Side-chain changes in an antibody Fv against ribosomal protein uL23

The target is the archaeal large ribosomal subunit protein uL23.

Target sequence: MVLKHVLPSEKATLMIDAENKLPFVVDLRANRAEIKREVEIVFETPVKSVRTMISSKGKKKAIIEFEDEGKAKEVGTSLGIL

Starting antibody Fv: VH: QVQLQESGPGLVKPSETLSLTCTVSGFSISEQELHWVRQAPGKGLEWLGVIGKKGLTFYNTPFTSRLTISVDTSKNQFSLKLSSVTAADTAVYYCARVLRDAFDHWGQGTLVTVSS VL: EIVLTQSPDFQSVTPKEKVTITCRASQSVDNELHWYQQKPDQSPKLLIKHASTLESGIPSRFSGSGSGTDFTLTINSLEAEDAATYYCQQSWYLPFTFGQGTKLEIK

Predicted structure:
Amino acid sequence: MVLKHVLPSEKATLMIDAENKLPFVVDLRANRAEIKREVEIVFETPVKSVRTMISSKGKKKAIIEFEDEGKAKEVGTSLGIL
Amino acid sequence: QVQLQESGPGLVKPSETLSLTCTVSGFSISEQELHWVRQAPGKGLEWLGVIGKKGLTFYNTPFTSRLTISVDTSKNQFSLKLSSVTAADTAVYYCARVLRDAFDHWGQGTLVTVSS
Amino acid sequence: EIVLTQSPDFQSVTPKEKVTITCRASQSVDNELHWYQQKPDQSPKLLIKHASTLESGIPSRFSGSGSGTDFTLTINSLEAEDAATYYCQQSWYLPFTFGQGTKLEIK
Repeated sequence: MVLKHVLPSEKATLMIDAENKLPFVVDLRANRAEIKREVEIVFETPVKSVRTMISSKGKKKAIIEFEDEGKAKEVGTSLGIL
Repeated sequence: QVQLQESGPGLVKPSETLSLTCTVSGFSISEQELHWVRQAPGKGLEWLGVIGKKGLTFYNTPFTSRLTISVDTSKNQFSLKLSSVTAADTAVYYCARVLRDAFDHWGQGTLVTVSS
Repeated sequence: EIVLTQSPDFQSVTPKEKVTITCRASQSVDNELHWYQQKPDQSPKLLIKHASTLESGIPSRFSGSGSGTDFTLTINSLEAEDAATYYCQQSWYLPFTFGQGTKLEIK
């Protein structure tokens, strides 16, 4: 599975509420399109954008922006981080 | 060596269910995206749907009520069922693997004719 | 659903000439645009992935360019074996979609 886990943090809560975005740790080899497709299939909702970066610990992170308003909060709640 | 091969009946009666199997070798189907694509005679390519690594599916909008894609990992096979077929479903059916977003390997295709 | 519009639909070409085929997407598909060749009675064959990356084993006379909504497949010196139908395909959105195809024939 390309998605590994959600990144819980104080910053993540702000992203969810203010930007409709949800951060994940993803497979190091995954590209943006693979991440987008898996999120869309798993959570049954369209994704507007994906940003990826390598963290200081060498993990690949993805910031998922959802198309539908409030969807990041709904997904975060279903994953038990809110 | 990656290989995909479609199999199934070449003739199906209207209103019945079209059923095809794709037999795969050279990789484990539990680890790859597997797609079905079809091509009506003399026409372009039409994407039908995908089954992902965890067995979750996504179907193209016109087919959501009629299409089922499934896997049998013990046989390294995946399959397509399309119910309530009409002449418009006459096509060559391909199974294909997506690797890094592109269809890097295709089966040979199998023609299915829907005729009374 | 993302519509991919190819141009031209059909072209009759002389060997050794440069051929250009375009693909226009109804919305940006980023670099998630791929090109396939299909010869009569054969399966499609991947030529170019991610707009511009040549697939292993494909002759260097094939190249691709573009991003967003406007993409181009180029065959720099056409050979007789390149007579085929060419398709673009996007993988940024589900459902995946294909262009309508461009048929190349040899004069």

All structures and shifts in binding described here are computed predictions, not measurements.

The first mutant, heavy F58W (numbered sequentially along each chain), is predicted to boost binding over the starting design. Phenylalanine at this CDR-H2 position only grazes target I41, whereas tryptophan rests against it. The larger ring probably covers more of this hydrophobic helix residue. The mutant becomes the reference, the best design so far and the basis for further changes.

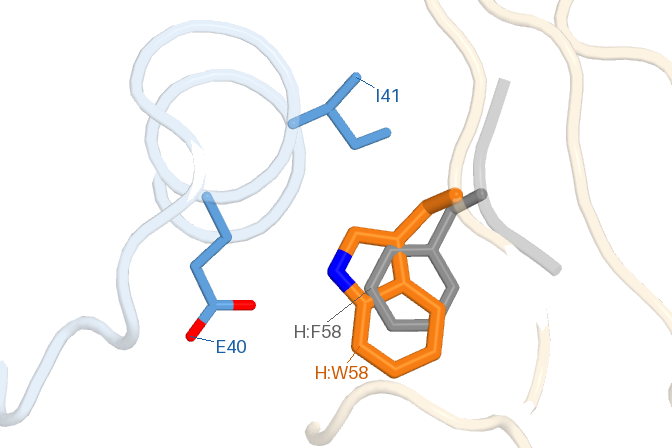
Heavy F58W beside target E40 and I41, with the old side chain gray, the new one orange and target residues blue. These views use one predicted model apiece and draw its polar contacts as dashes; the description keeps to bonds found in a majority of the models.

Heavy K54S, also in CDR-H2, is predicted to diminish binding sharply. The lysine lies against target M1, and with serine the complex cannot be modelled reliably. Serine may be too short to replace the lysine's long hydrocarbon stem. The reference stands.

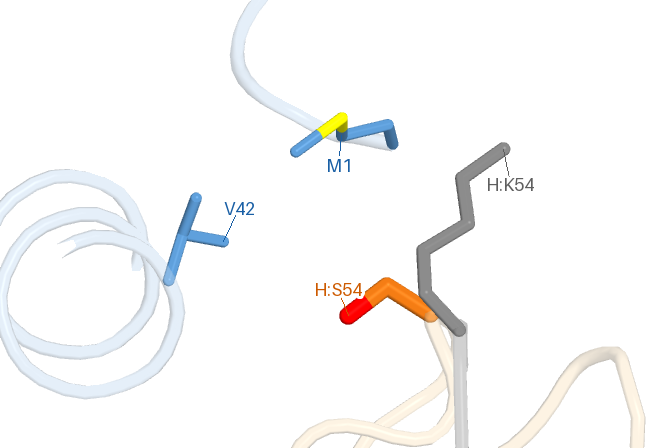
Heavy K54S overlaid on the reference pose, near target M1 and V42.

Combining heavy E33G with heavy R100G is expected to diminish binding greatly. In the reference, heavy E33 in CDR-H1 leans on target R37 and forms a salt bridge with it. Heavy R100 in CDR-H3 pairs with target E34 and hydrogen-bonds to the backbone of target R29. Glycines remove both charges and may loosen the loops, but the mutant's placement is uncertain, and neither change can be blamed alone. Both are dropped.

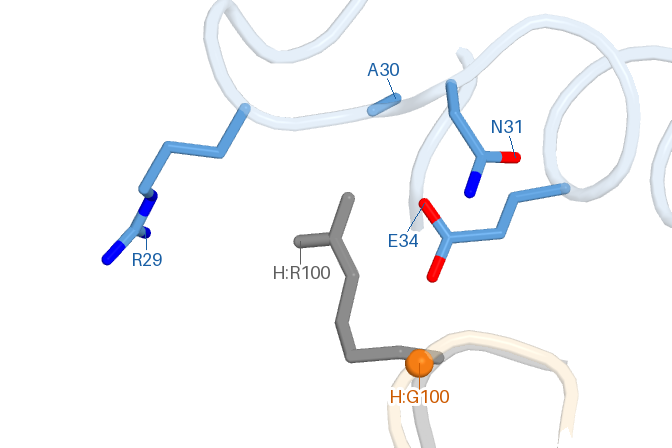
Heavy R100G overlaid on the reference pose, with target R29, A30, N31 and E34.

Heavy K54M is predicted to diminish binding, though less than serine does. Methionine touches target M1 just as lysine does, so the contacts do not explain the loss. Taken together, the two substitutions suggest that length helps here and that the charged tip adds something more. Lysine stays.

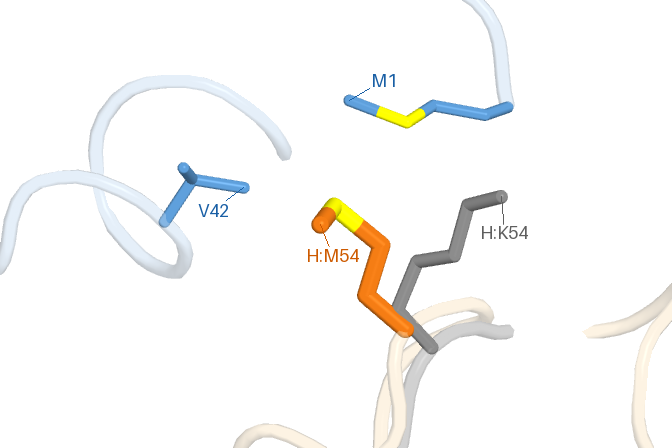
Heavy K54M beside target M1 and V42.

With heavy E33G and heavy R100D together, binding is predicted to diminish steeply, and the reference is unchanged. No dependable structure emerges. The side chains that paired with target R37 and E34 are again gone, and aspartate could repel target E34, although its own effect is not isolated.

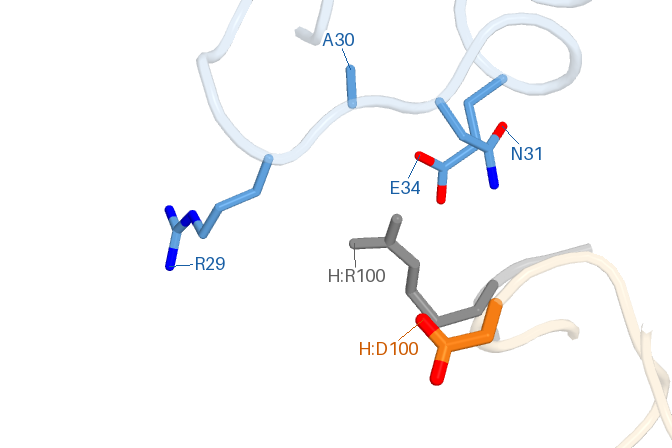
Heavy R100D superimposed on the reference pose, with target R29, A30, N31 and E34.

The CDR-H2 change heavy T57M is predicted to diminish binding severely. Threonine makes only glancing contact with target I41, yet the methionine mutant cannot be placed with any certainty. So marginal a contact does not account for the result; the longer side chain might disturb the loop. The change is discarded.

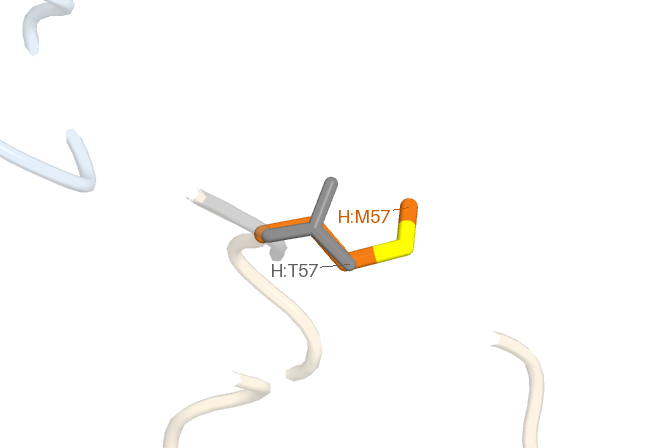
Heavy T57M overlaid on the reference pose, with no target residue near enough to draw.

Pairing heavy K54I with light W92V is expected to diminish binding by a wide margin. Heavy K54 contacts target M1, while light W92 in CDR-L3 spreads across target R32, A33 and K36 and makes a backbone hydrogen bond with that lysine. Valine is unlikely to span the same stretch of helix. However, the mutant has no trustworthy model, and other replacements of heavy K54 are costly by themselves, so either change may contribute. Neither is kept.

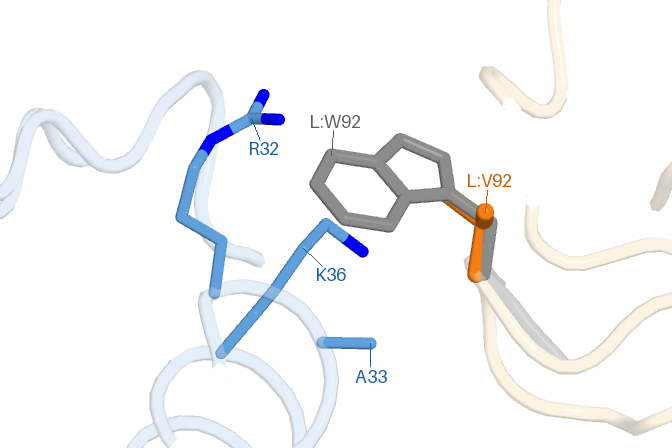
Light W92V superimposed on the reference pose, against target R32, A33 and K36.

Heavy L56K is predicted to boost binding and joins heavy F58W in the reference. Leucine at this CDR-H2 position sits against target V42, while lysine settles on neighbouring target I41. That shift alone does not clearly explain the gain. Lysine may preserve hydrophobic contact through its stem while offering a tip better suited to water.

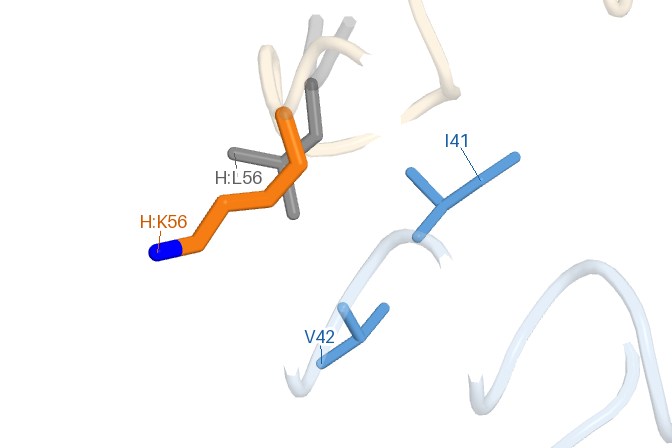
Heavy L56K beside target I41 and V42.

Together, heavy E31N and heavy T57A are predicted to boost binding. In CDR-H1, heavy E31 has no persistent partner, whereas asparagine meets target M1. Alanine gives up the threonine's faint touch on target I41. Nearby residues also gain contacts: heavy K53 rests on target V2, and heavy K56 forms a hydrogen bond to the backbone of target V42 and a salt bridge with target E44. The loops may be seated better, though the credit cannot be divided between the changes. Both enter the reference.

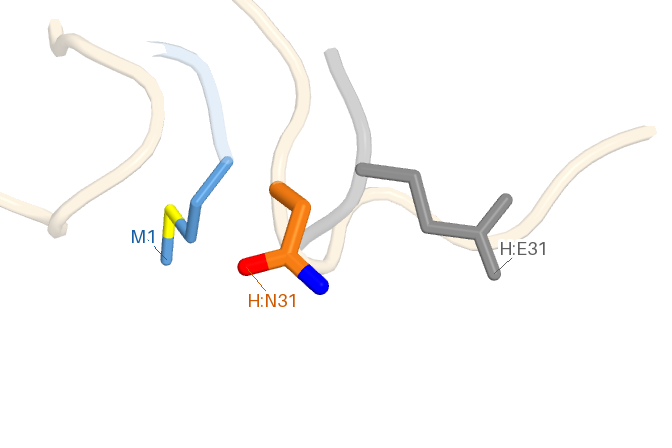
Heavy E31N beside target M1.

Light F96L, in CDR-L3, is predicted to diminish binding drastically. The phenylalanine ring lies against target R37, and with leucine the binding arrangement is unresolved. A flat aromatic face probably supports arginine in a way that a branched aliphatic group cannot. Phenylalanine is retained.

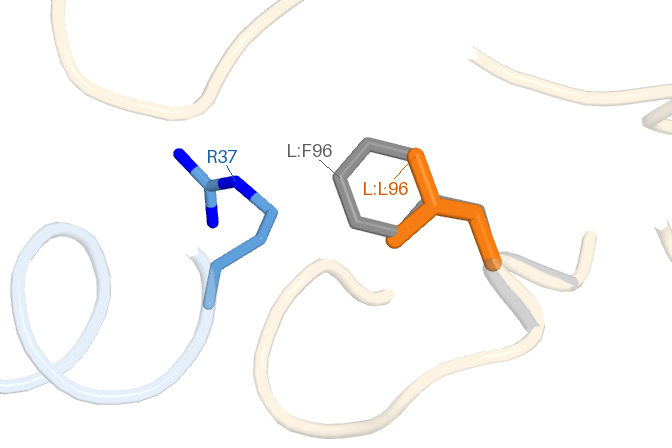
Light F96L overlaid on the reference pose, next to target R37.

For the mutant carrying heavy R100E and light Y93R, binding is expected to diminish greatly. Glutamate loses the arginine's links to target R29 and E34 and finds no lasting substitute. In CDR-L3, light Y93 only brushes target K36. Its replacement forms a salt bridge with target E67 and a hydrogen bond to the backbone of target V47, but brings positive charge close to target K36. Light W92 also loses contact with target R32. The new polar contacts apparently cannot offset these combined costs, and the pair is set aside.

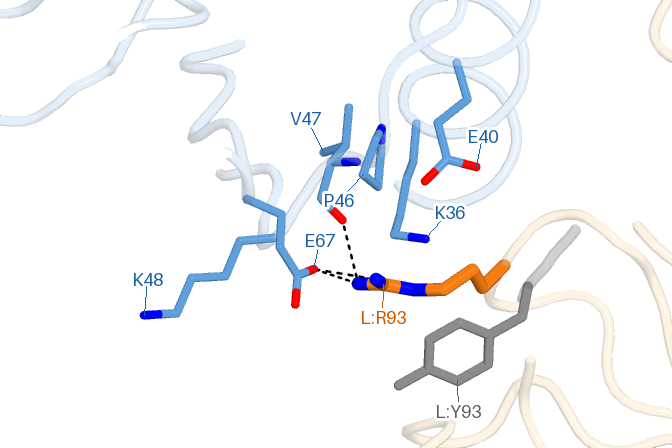
Light Y93R among target residues including K36, V47 and E67.

Heavy D101Y, in CDR-H3, is predicted to diminish binding strongly. Aspartate hydrogen-bonds to target N31 and forms a salt bridge with target R37, whereas tyrosine merely skims target N31. The aspartate sits near the like-charged target E34, but relieving that repulsion seems worth much less than the lost bonds. The reference keeps aspartate.

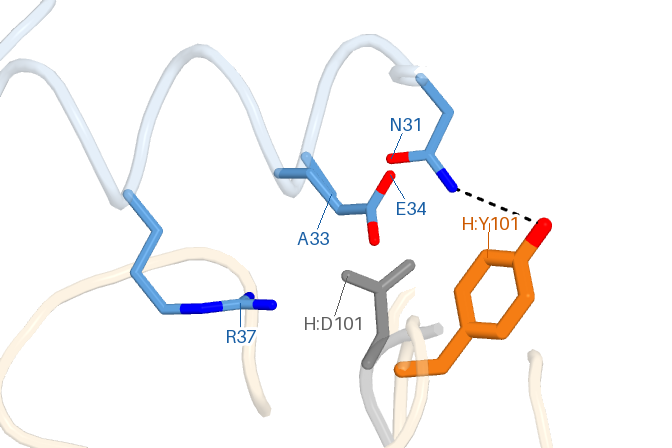
Heavy D101Y with target N31, A33, E34 and R37.

Introducing heavy R100Q alongside light S91N is predicted to diminish binding sharply. Glutamine lacks the charge to pair with target E34, and asparagine might disturb CDR-L3 where light S91 makes a backbone hydrogen bond with target R37. With no reliable structure and no separate test of either change, both explanations are tentative. Neither change carries forward.

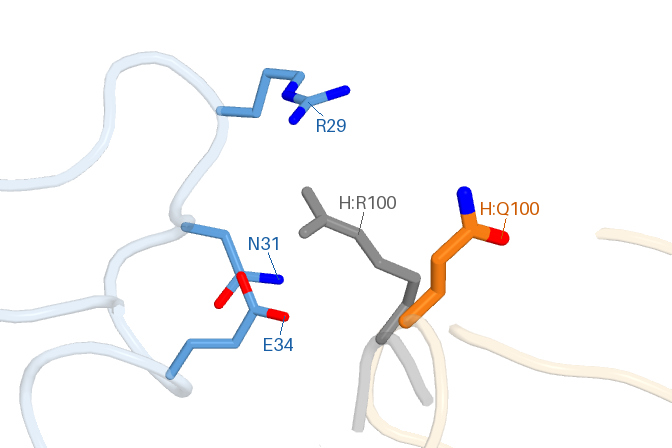
Heavy R100Q superimposed on the reference pose, near target R29, N31 and E34.

In CDR-H2, heavy K53Y is expected to diminish binding severely. Lysine contacts target V2, and the tyrosine mutant finds no convincing fit. A rigid ring may crowd this spot, or the positive charge may matter near target E34 and E38. Lysine remains.

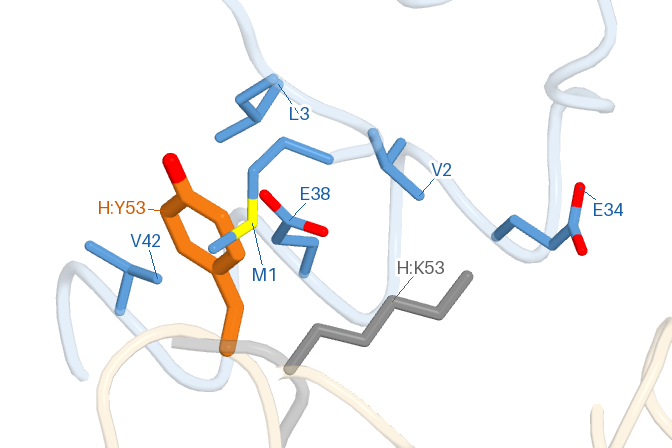
Heavy K53Y overlaid on the reference pose, among target residues including V2, E34 and E38.

Light F96Y is predicted to diminish binding greatly and is not adopted. Tyrosine retains the ring that meets target R37, yet the geometry of the complex becomes uncertain. Its hydroxyl may lack room or a bonding partner. Since leucine also fares poorly, the position appears to need both the shape and the nonpolar character of phenylalanine.

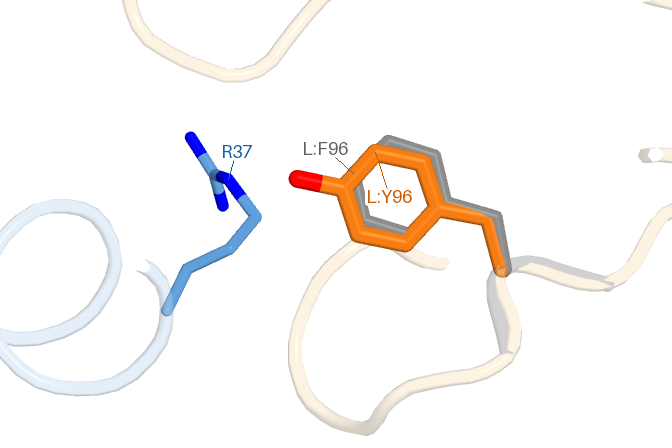
Light F96Y superimposed on the reference pose, next to target R37.

The best design overall carries heavy E31N, L56K, T57A and F58W, with the light chain unchanged. Together these changes are predicted to boost binding greatly over the start, and the interface is modelled with confidence.

Final sequence: VH: QVQLQESGPGLVKPSETLSLTCTVSGFSISNQELHWVRQAPGKGLEWLGVIGKKGKAWYNTPFTSRLTISVDTSKNQFSLKLSSVTAADTAVYYCARVLRDAFDHWGQGTLVTVSS VL: EIVLTQSPDFQSVTPKEKVTITCRASQSVDNELHWYQQKPDQSPKLLIKHASTLESGIPSRFSGSGSGTDFTLTINSLEAEDAATYYCQQSWYLPFTFGQGTKLEIK

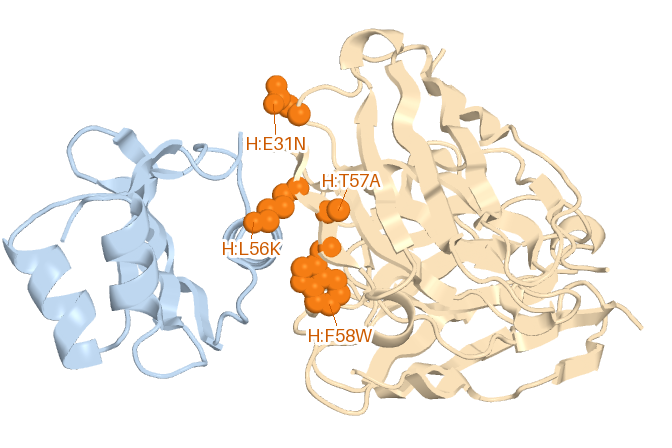
The final complex, with the target pale blue, the binder pale orange and side chains that differ from the start as orange spheres.

The predictions favor a binder that surrounds target R37, with acidic side chains at heavy 33 and 101, phenylalanine at light 96 and a backbone hydrogen bond involving light S91. Along the same helix, they favor arginine at heavy 100 opposite target E34 and a broad tryptophan at light 92, although these positions are changed only in pairs. In the model, light D30 also balances target R32, while heavy W58, heavy V50 and light L94 give target I41 hydrophobic cover.

Toward the target's N terminus and the end of its helix, the preference is for lysines at heavy 53, 54 and 56. Their stems meet target M1, V2 and V42, heavy K54 bonds to the backbone of target L3, and heavy K56 pairs with target E44. Asparagine at heavy 31 and a small residue at heavy 57 are favored in combination. The changes to avoid, on these predictions, are removing or reversing the charges that pair with target R37 and E34, replacing heavy K53 or K54, adding bulk at heavy 57, and even conservative substitutions at light 96.